Researcher: The target is an NAD(P)H-dependent FMN reductase from Hyphomicrobiales, and the binder is a 72-residue minibinder.

Target sequence: MTIDIQPAVRLFGLSGSLRRNSYCRSVLEALQAILPPDVRLALHEPRLPLYSEDEDGEASPHEVRRFRASIAASDGVVIVTPEYNHSLPGALKNALDWASRPLGAAALTGKPVVVISVSPAFTGGVRAQSHLHDVLLAIRARIVAGPQIVIGNIAAKISDGRFVDESSLCFALETIGALLKDVGRGAPAAAAASSHVLEEGAV

Starting binder: MFDFSSLSPEEARILILARFLRQLVGDNEAELKKLKKRVRRYLKKSGLPNPREIYNAIFGDDDDDDDDFDDD

Modelled complex:
Amino acid sequence: MTIDIQPAVRLFGLSGSLRRNSYCRSVLEALQAILPPDVRLALHEPRLPLYSEDEDGEASPHEVRRFRASIAASDGVVIVTPEYNHSLPGALKNALDWASRPLGAAALTGKPVVVISVSPAFTGGVRAQSHLHDVLLAIRARIVAGPQIVIGNIAAKISDGRFVDESSLCFALETIGALLKDVGRGAPAAAAASSHVLEEGAV
Amino acid sequence: MFDFSSLSPEEARILILARFLRQLVGDNEAELKKLKKRVRRYLKKSGLPNPREIYNAIFGDDDDDDDDFDDD
């Protein structure tokens, strides 16, 4: 007899940056560390070959097939993007081009998605977020309604390679909460899993 | 919005998590009661200034909670 445990909510966390130890990765890692155990945030980077329709199909690259399968298996997607030239990075756009196919059956079509933007600039990447919303709309991803989360001055919020700004983390978690409500899986299971953490803090 | 400036990193993390869990619990009264009790117990043991104010920032100002806050 196995113990009846509700399945974990699986979130696909996508950094918009290929840079090792990027700001985007540090935000995703901070979210991963604080989320309760029944909310699994898997971290992904947009390291894929350039999209080519000629290479899409049965012979598509192995990393593309894994990327698509991971999105398909997830309950929701969290994208953290920097702003390059007032827009989303080319590598992120390329990954979304792969994730937008096959037409009519794409893993990202209909998928609940939330967006966080980051920038060393005080504006927090707001233009990149706007452009990314247009891309997601074209893919027909389900962009979850809620406040837009922009994290400006991100360099000042990193200590020893880790994102440490509590106010920004709190707002980012509110976006994850909105995603989980949209998914419809979570409040009782998440509360049950996390009561262990609160008791440890109280001791 | 919480003022995290006087909290240790561990205290801040726990209160951020509590606020997140409040959002997820929604209108589930049984889970909300469990969460309220655990946060109240944590705040009472923590030694933080103004624990009732912090509690109310997470759960809202509710007269019924005042009595429960003091029982642990």

Where do they meet?

Modeller: The binder's first helix lies against a largely hydrophobic patch formed by target Ile34 to Pro36 and the helix spanning Glu166 to Lys181. Its second helix meets the target's C-terminal stretch. All structures and outcomes here are computed, not measured.

Researcher: The starting design is the current lead. What does L24H+L35K do?

Modeller: It makes binding far less likely, by the model. Binder Leu24 in the first helix rests against target Leu180, and binder Leu35 in the second grazes target Leu198. The variant cannot be placed reliably, perhaps because polar side chains suit these greasy neighbours poorly.

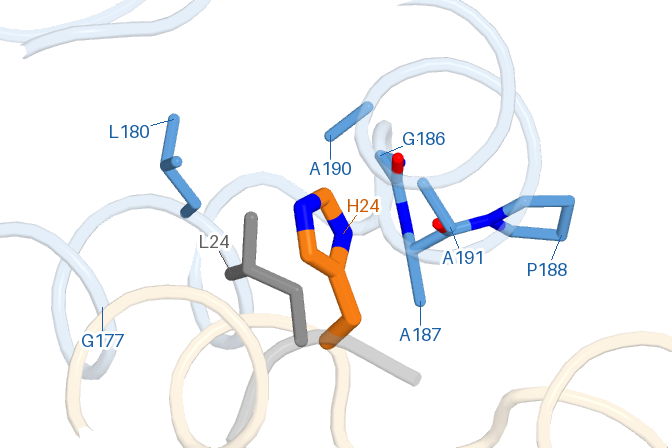
L24H laid onto the earlier pose near target Leu180 and Ala187, with the old side chain gray, the new orange and target residues blue. These views use one predicted model apiece and draw its polar contacts as dashes; only those that persist from model to model count as bonds in the text.

Researcher: And F20V+V25W, in the first helix?

Modeller: Predicted binding becomes far less likely. Binder Phe20 nestles among target Leu35, Pro36, Leu173, Ile176 and Leu180, while binder Val25 skims target Ala187 and Ala191. Valine may underfill the hollow, or tryptophan may crowd its neighbours; no dependable structure emerges to say which.

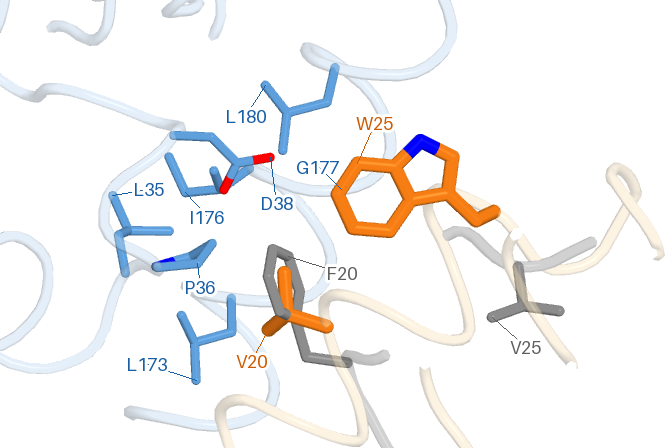
F20V+V25W, with target Leu35, Pro36, Leu173 and Leu180.

Researcher: What about A18W+Q23R, on the same helix?

Modeller: The model finds it much less likely to bind. Binder Ala18 brushes target Leu198, and binder Gln23 hydrogen-bonds to the backbone of target Glu174. The variant's placement is uncertain, so crowding or a lost hydrogen bond are only possibilities.

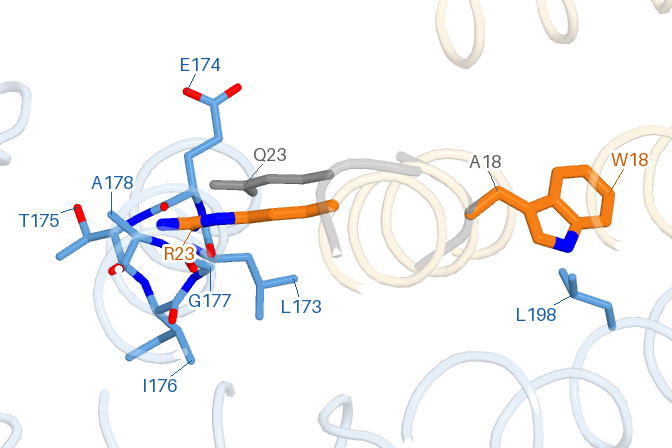
A18W+Q23R laid onto the earlier pose, with target Glu174, Gly177 and Leu198.

Researcher: How does L21Y+Q23W fare?

Modeller: It is far less likely to bind, by the model, and finds no settled position. Binder Leu21, in the first helix, touches target Ser194. Larger rings may not fit there or in place of binder Gln23, but this trial cannot separate the edits.

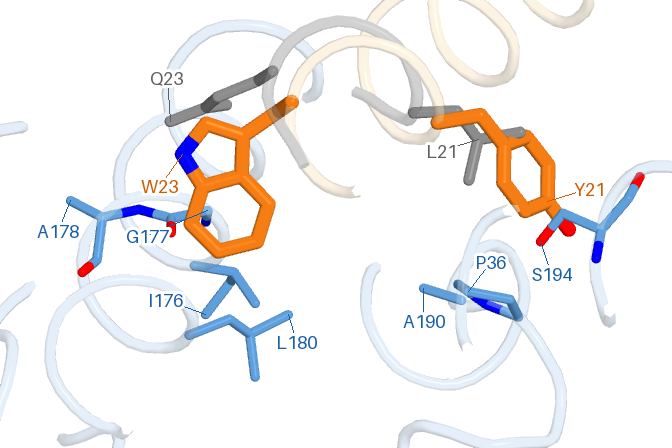
L21Y+Q23W laid onto the earlier pose, with target Pro36, Gly177 and Ser194.

Researcher: And F2L+A12R?

Modeller: Binding is predicted to be less likely. Binder Phe2, in the opening loop, grazes target Ser167, and binder Ala12, in the first helix, contacts target Glu166. Arginine could in principle pair with that glutamate, but no reliable arrangement appears, and the contacts leave the decline unexplained.

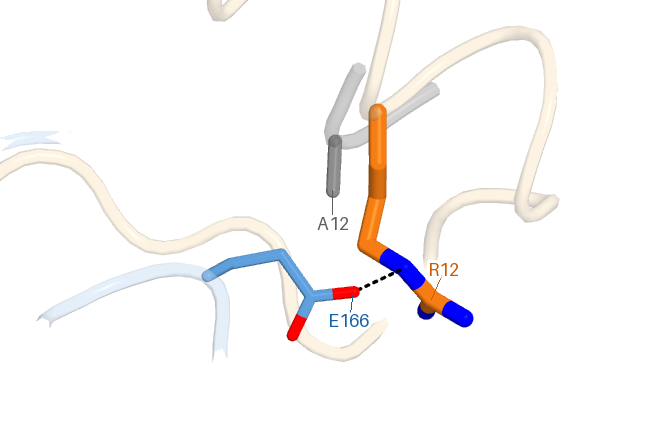
A12R beside target Glu166.

Researcher: What comes of L24I+K45E?

Modeller: The modelled chance of binding is about the same, so neither edit is kept. Binder Ile24 still meets target Leu180 and adds Ala190, suggesting that another aliphatic side chain serves here. In the second helix, binder Glu45 loses the lysine's contact with target Ala202.

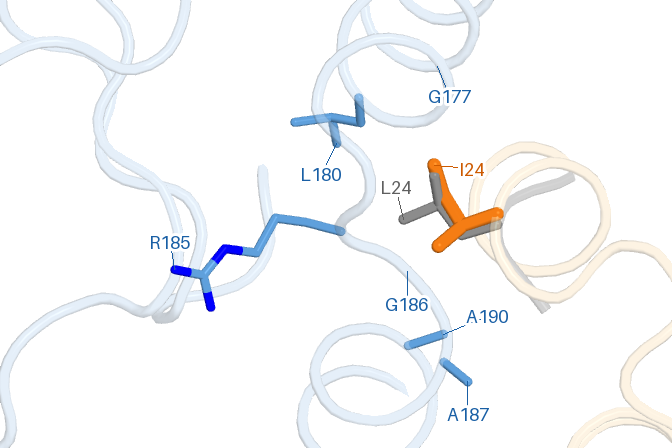
L24I, with target Leu180 and Ala190.

Researcher: How about F4Y+R13Y?

Modeller: By the model, this is far less likely to bind. Binder Phe4, in the opening loop, lies against target Glu166, Ser167 and Cys170, and binder Arg13, in the first helix, against target Ile34. Without a trustworthy structure, neither the added hydroxyl nor the lost arginine can be singled out.

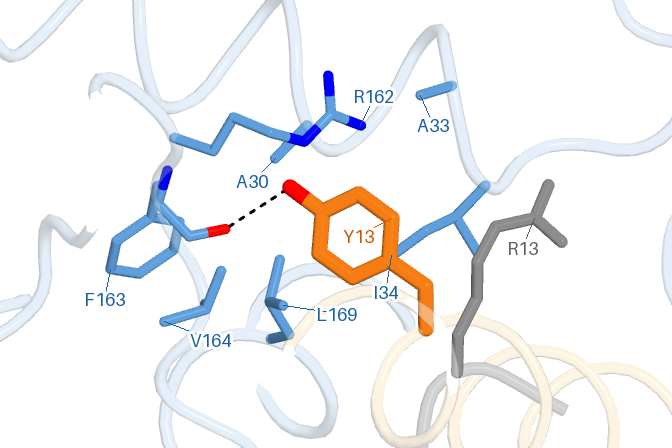
R13Y, with target Ala33, Ile34 and Leu169.

Researcher: And R13M+K45N?

Modeller: The predicted likelihood of binding falls sharply, leaving no clear pose. Both edits remove positive charge, beside target Ile34 and Ala202 respectively. Both trials replacing binder Arg13 fare badly, which hints that it matters, though neither isolates it.

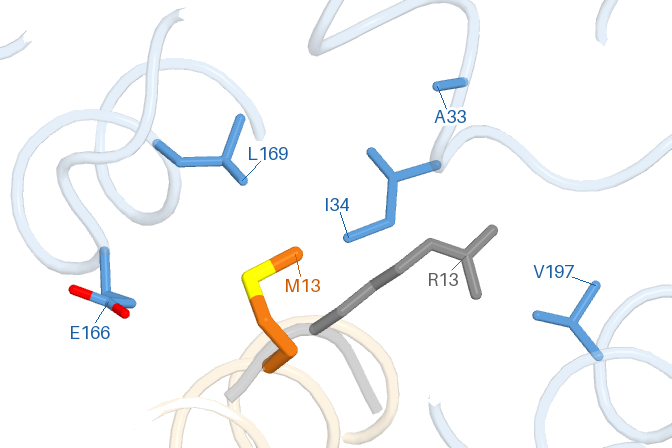
R13M, with target Ala33, Ile34 and Val197.

Researcher: What does I16L+L17R do, in the first helix?

Modeller: It is more likely to bind, by the model, and becomes the current lead. Where binder Leu17 touches target Val197, the arginine hydrogen-bonds to the backbone of target Ala33, Ile34 and Leu35 and lies along Ile34 and Pro36. Binder Leu16 keeps target Ile34 but trades Glu166 and Cys170 for Leu169. The pose shifts, bringing binder Leu21 onto target Pro36 and breaking a hydrogen bond from binder Arg38 to target Ser195. Arginine suits exposed backbone carbonyls, a plausible reason for the gain, but either edit could contribute.

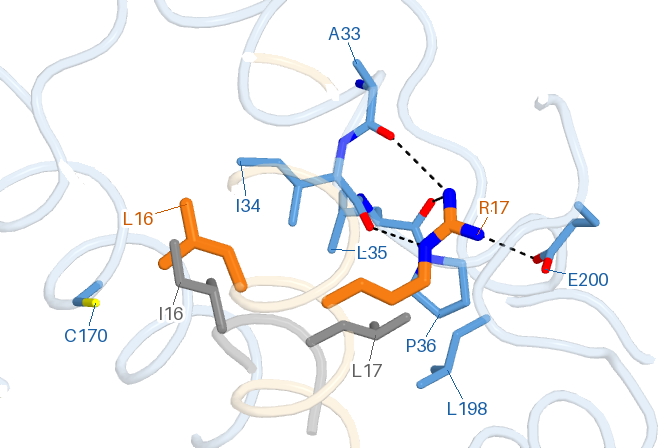
I16L+L17R, with target Ala33, Ile34, Leu35 and Pro36.

Researcher: From that lead, what about F20Y+R38H?

Modeller: Binding becomes much less likely in the prediction, with no secure placement. Tyrosine may push a hydroxyl into the hydrophobic hollow around binder Phe20. In the second helix, histidine may fail to reproduce binder Arg38's contacts with target His196 and Leu198.

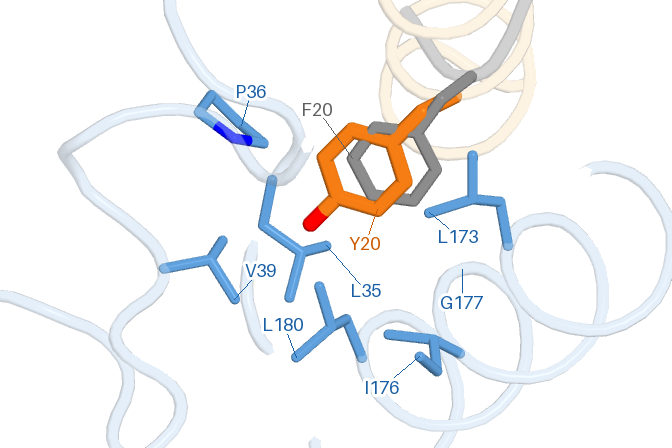
F20Y, with target Leu35, Leu173 and Ile176.

Researcher: And Q23F+K45R?

Modeller: The model sees essentially no change, so the current lead stays. Binder Phe23 loses the hydrogen bond to target Glu174 but leans on Gly177 and Lys181, so that bond seems dispensable and a ring tolerable. Binder Arg45 preserves the salt bridge that the lead's lysine makes with target Glu199.

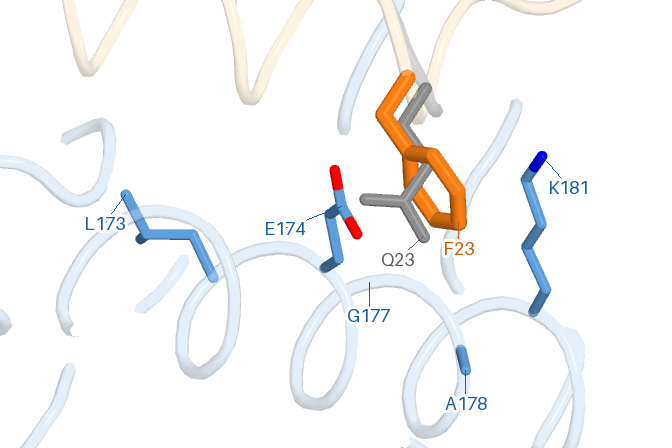
Q23F, with target Glu174, Gly177 and Lys181.

Researcher: What happens with L16E+L21S?

Modeller: It is far less likely to bind, by the model. Binder Leu16 covers target Ile34 and Leu169, and binder Leu21 covers target Pro36. The variant has no convincing pose, probably because charged or small polar side chains replace that hydrophobic cover poorly.

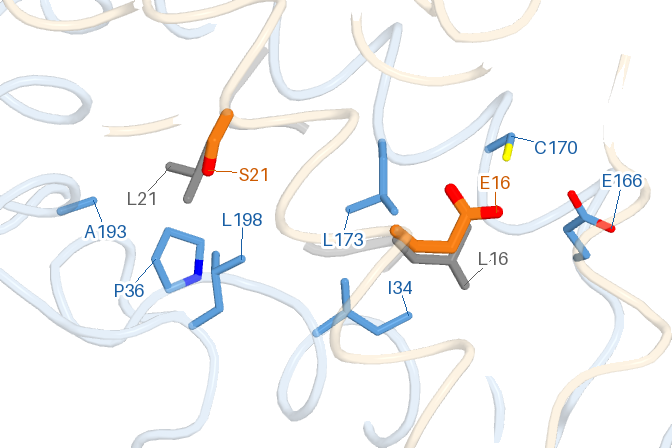
L16E+L21S laid onto the earlier pose, with target Ile34, Pro36 and Glu166.

Researcher: How does F4I+R17G turn out?

Modeller: The computed chance of binding drops steeply, and the placement becomes uncertain. Glycine has no side chain to make binder Arg17's hydrogen bonds and may loosen the helix. Isoleucine could also disturb binder Phe4's contact with target Glu166.

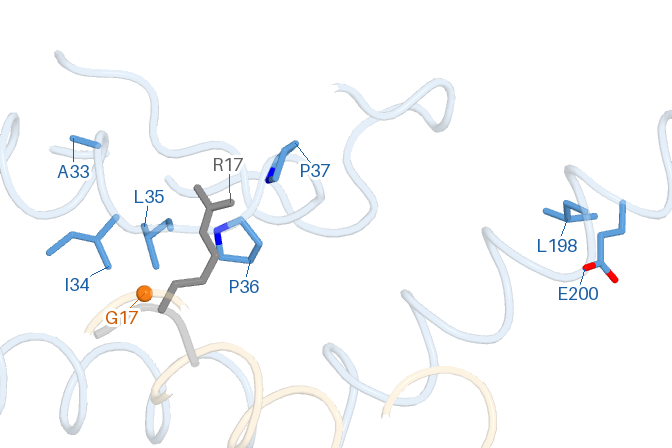
R17G, with target Ala33, Ile34 and Leu35.

Researcher: And L15Y+R38Q?

Modeller: The model makes binding more likely, and both edits join the current lead. In the first helix, binder Leu15 has no lasting contact, whereas tyrosine hydrogen-bonds to target Glu166. Binder Gln38 keeps target Leu198, exchanges His196 for Ser195 and hydrogen-bonds to the Ser194 backbone. Elsewhere, binder Phe4 gains target Val164, and binder Arg13 bonds to the backbone of target Glu199 and Glu200. The new polar contacts may explain the gain, though neither edit is tested alone.

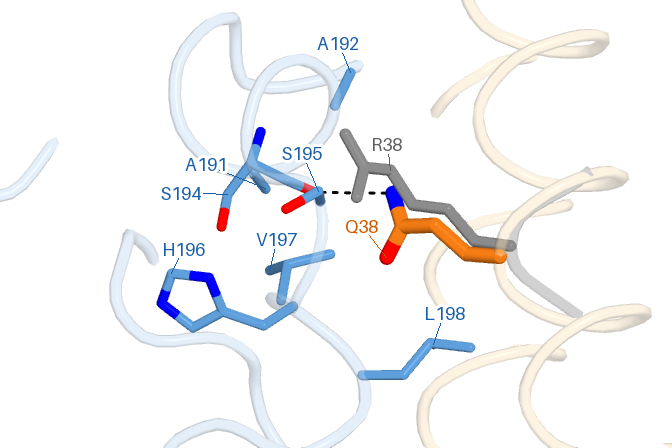
R38Q, with target Ser194, Ser195 and Leu198.

Researcher: What does F20I+E31D do to that design?

Modeller: It leaves it far less likely to bind, by the model, and without a reliable pose. Isoleucine may not fill the hollow as binder Phe20 does. Shortening binder Glu31, in the second helix, could also cost its contact with target Ala192.

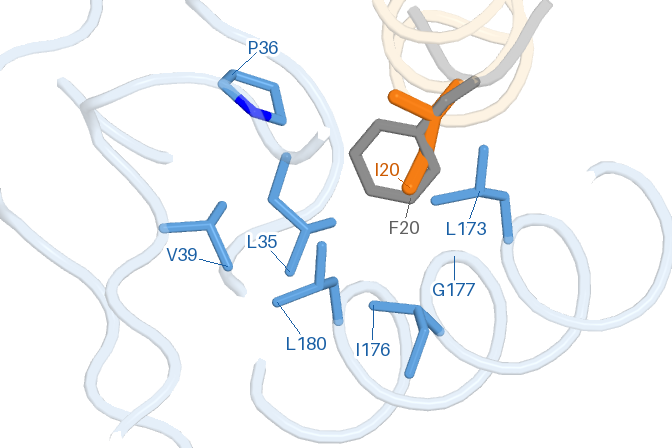
F20I, with target Leu35, Pro36, Ile176 and Leu180.

Researcher: And R17H+Q23E?

Modeller: Predicted binding is much less likely. In the current lead, binder Arg17 bridges the backbone of target Ala33 to Leu35 and that of Val197, Leu198 and Glu200. Histidine is probably too short for this, and binder Glu23 may repel target Glu174, though no dependable structure confirms either.

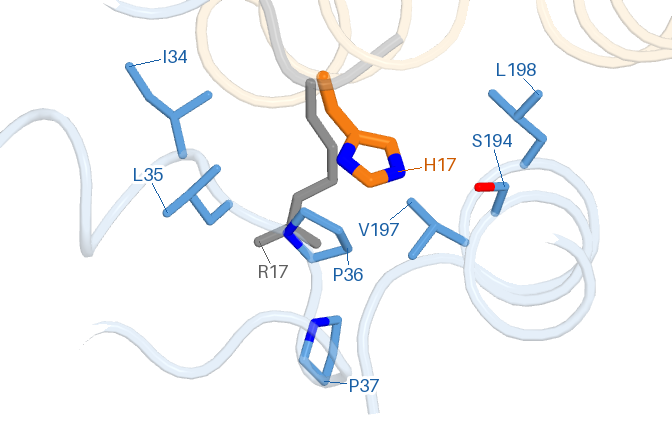
R17H, with target Ile34, Leu35, Val197 and Leu198.

Researcher: Which design is best overall?

Modeller: The one carrying I16L+L17R+L15Y+R38Q. By the model, it is far more likely to bind than the start, and its interface is confidently predicted.

Final binder: MFDFSSLSPEEARIYLRARFLRQLVGDNEAELKKLKKQVRRYLKKSGLPNPREIYNAIFGDDDDDDDDFDDD

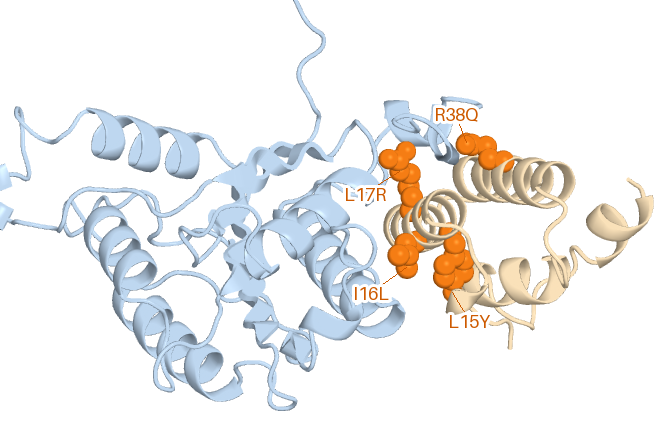
The final complex, with the target pale blue, the binder pale orange and side chains that differ from the start as orange spheres.

Researcher: What does this target want from a binder?

Modeller: Because the edits come in pairs, each position's role is an inference. The predictions favor a hydrophobic centre: binder Phe20 in the hollow between target Leu35 and Ile176, flanked by binder Leu16, Leu21 and leucine or isoleucine at 24, with Phe4 farther out.

Around it, they favor hydrogen-bond donors that reach exposed target backbone: binder Arg17 and Arg13 linking the target's Ile34 region to its C-terminal stretch, and binder Gln38 meeting target Ser194. Binder Tyr15 and Arg19 engage target Glu166. Binder position 45 looks more forgiving, and position 23 accepts glutamine or phenylalanine.

The predictions count against replacing binder Phe20, even with tyrosine, giving up Arg13 or Arg17, putting charge or tryptophan at 23, and placing polar side chains at 16, 21 or 24.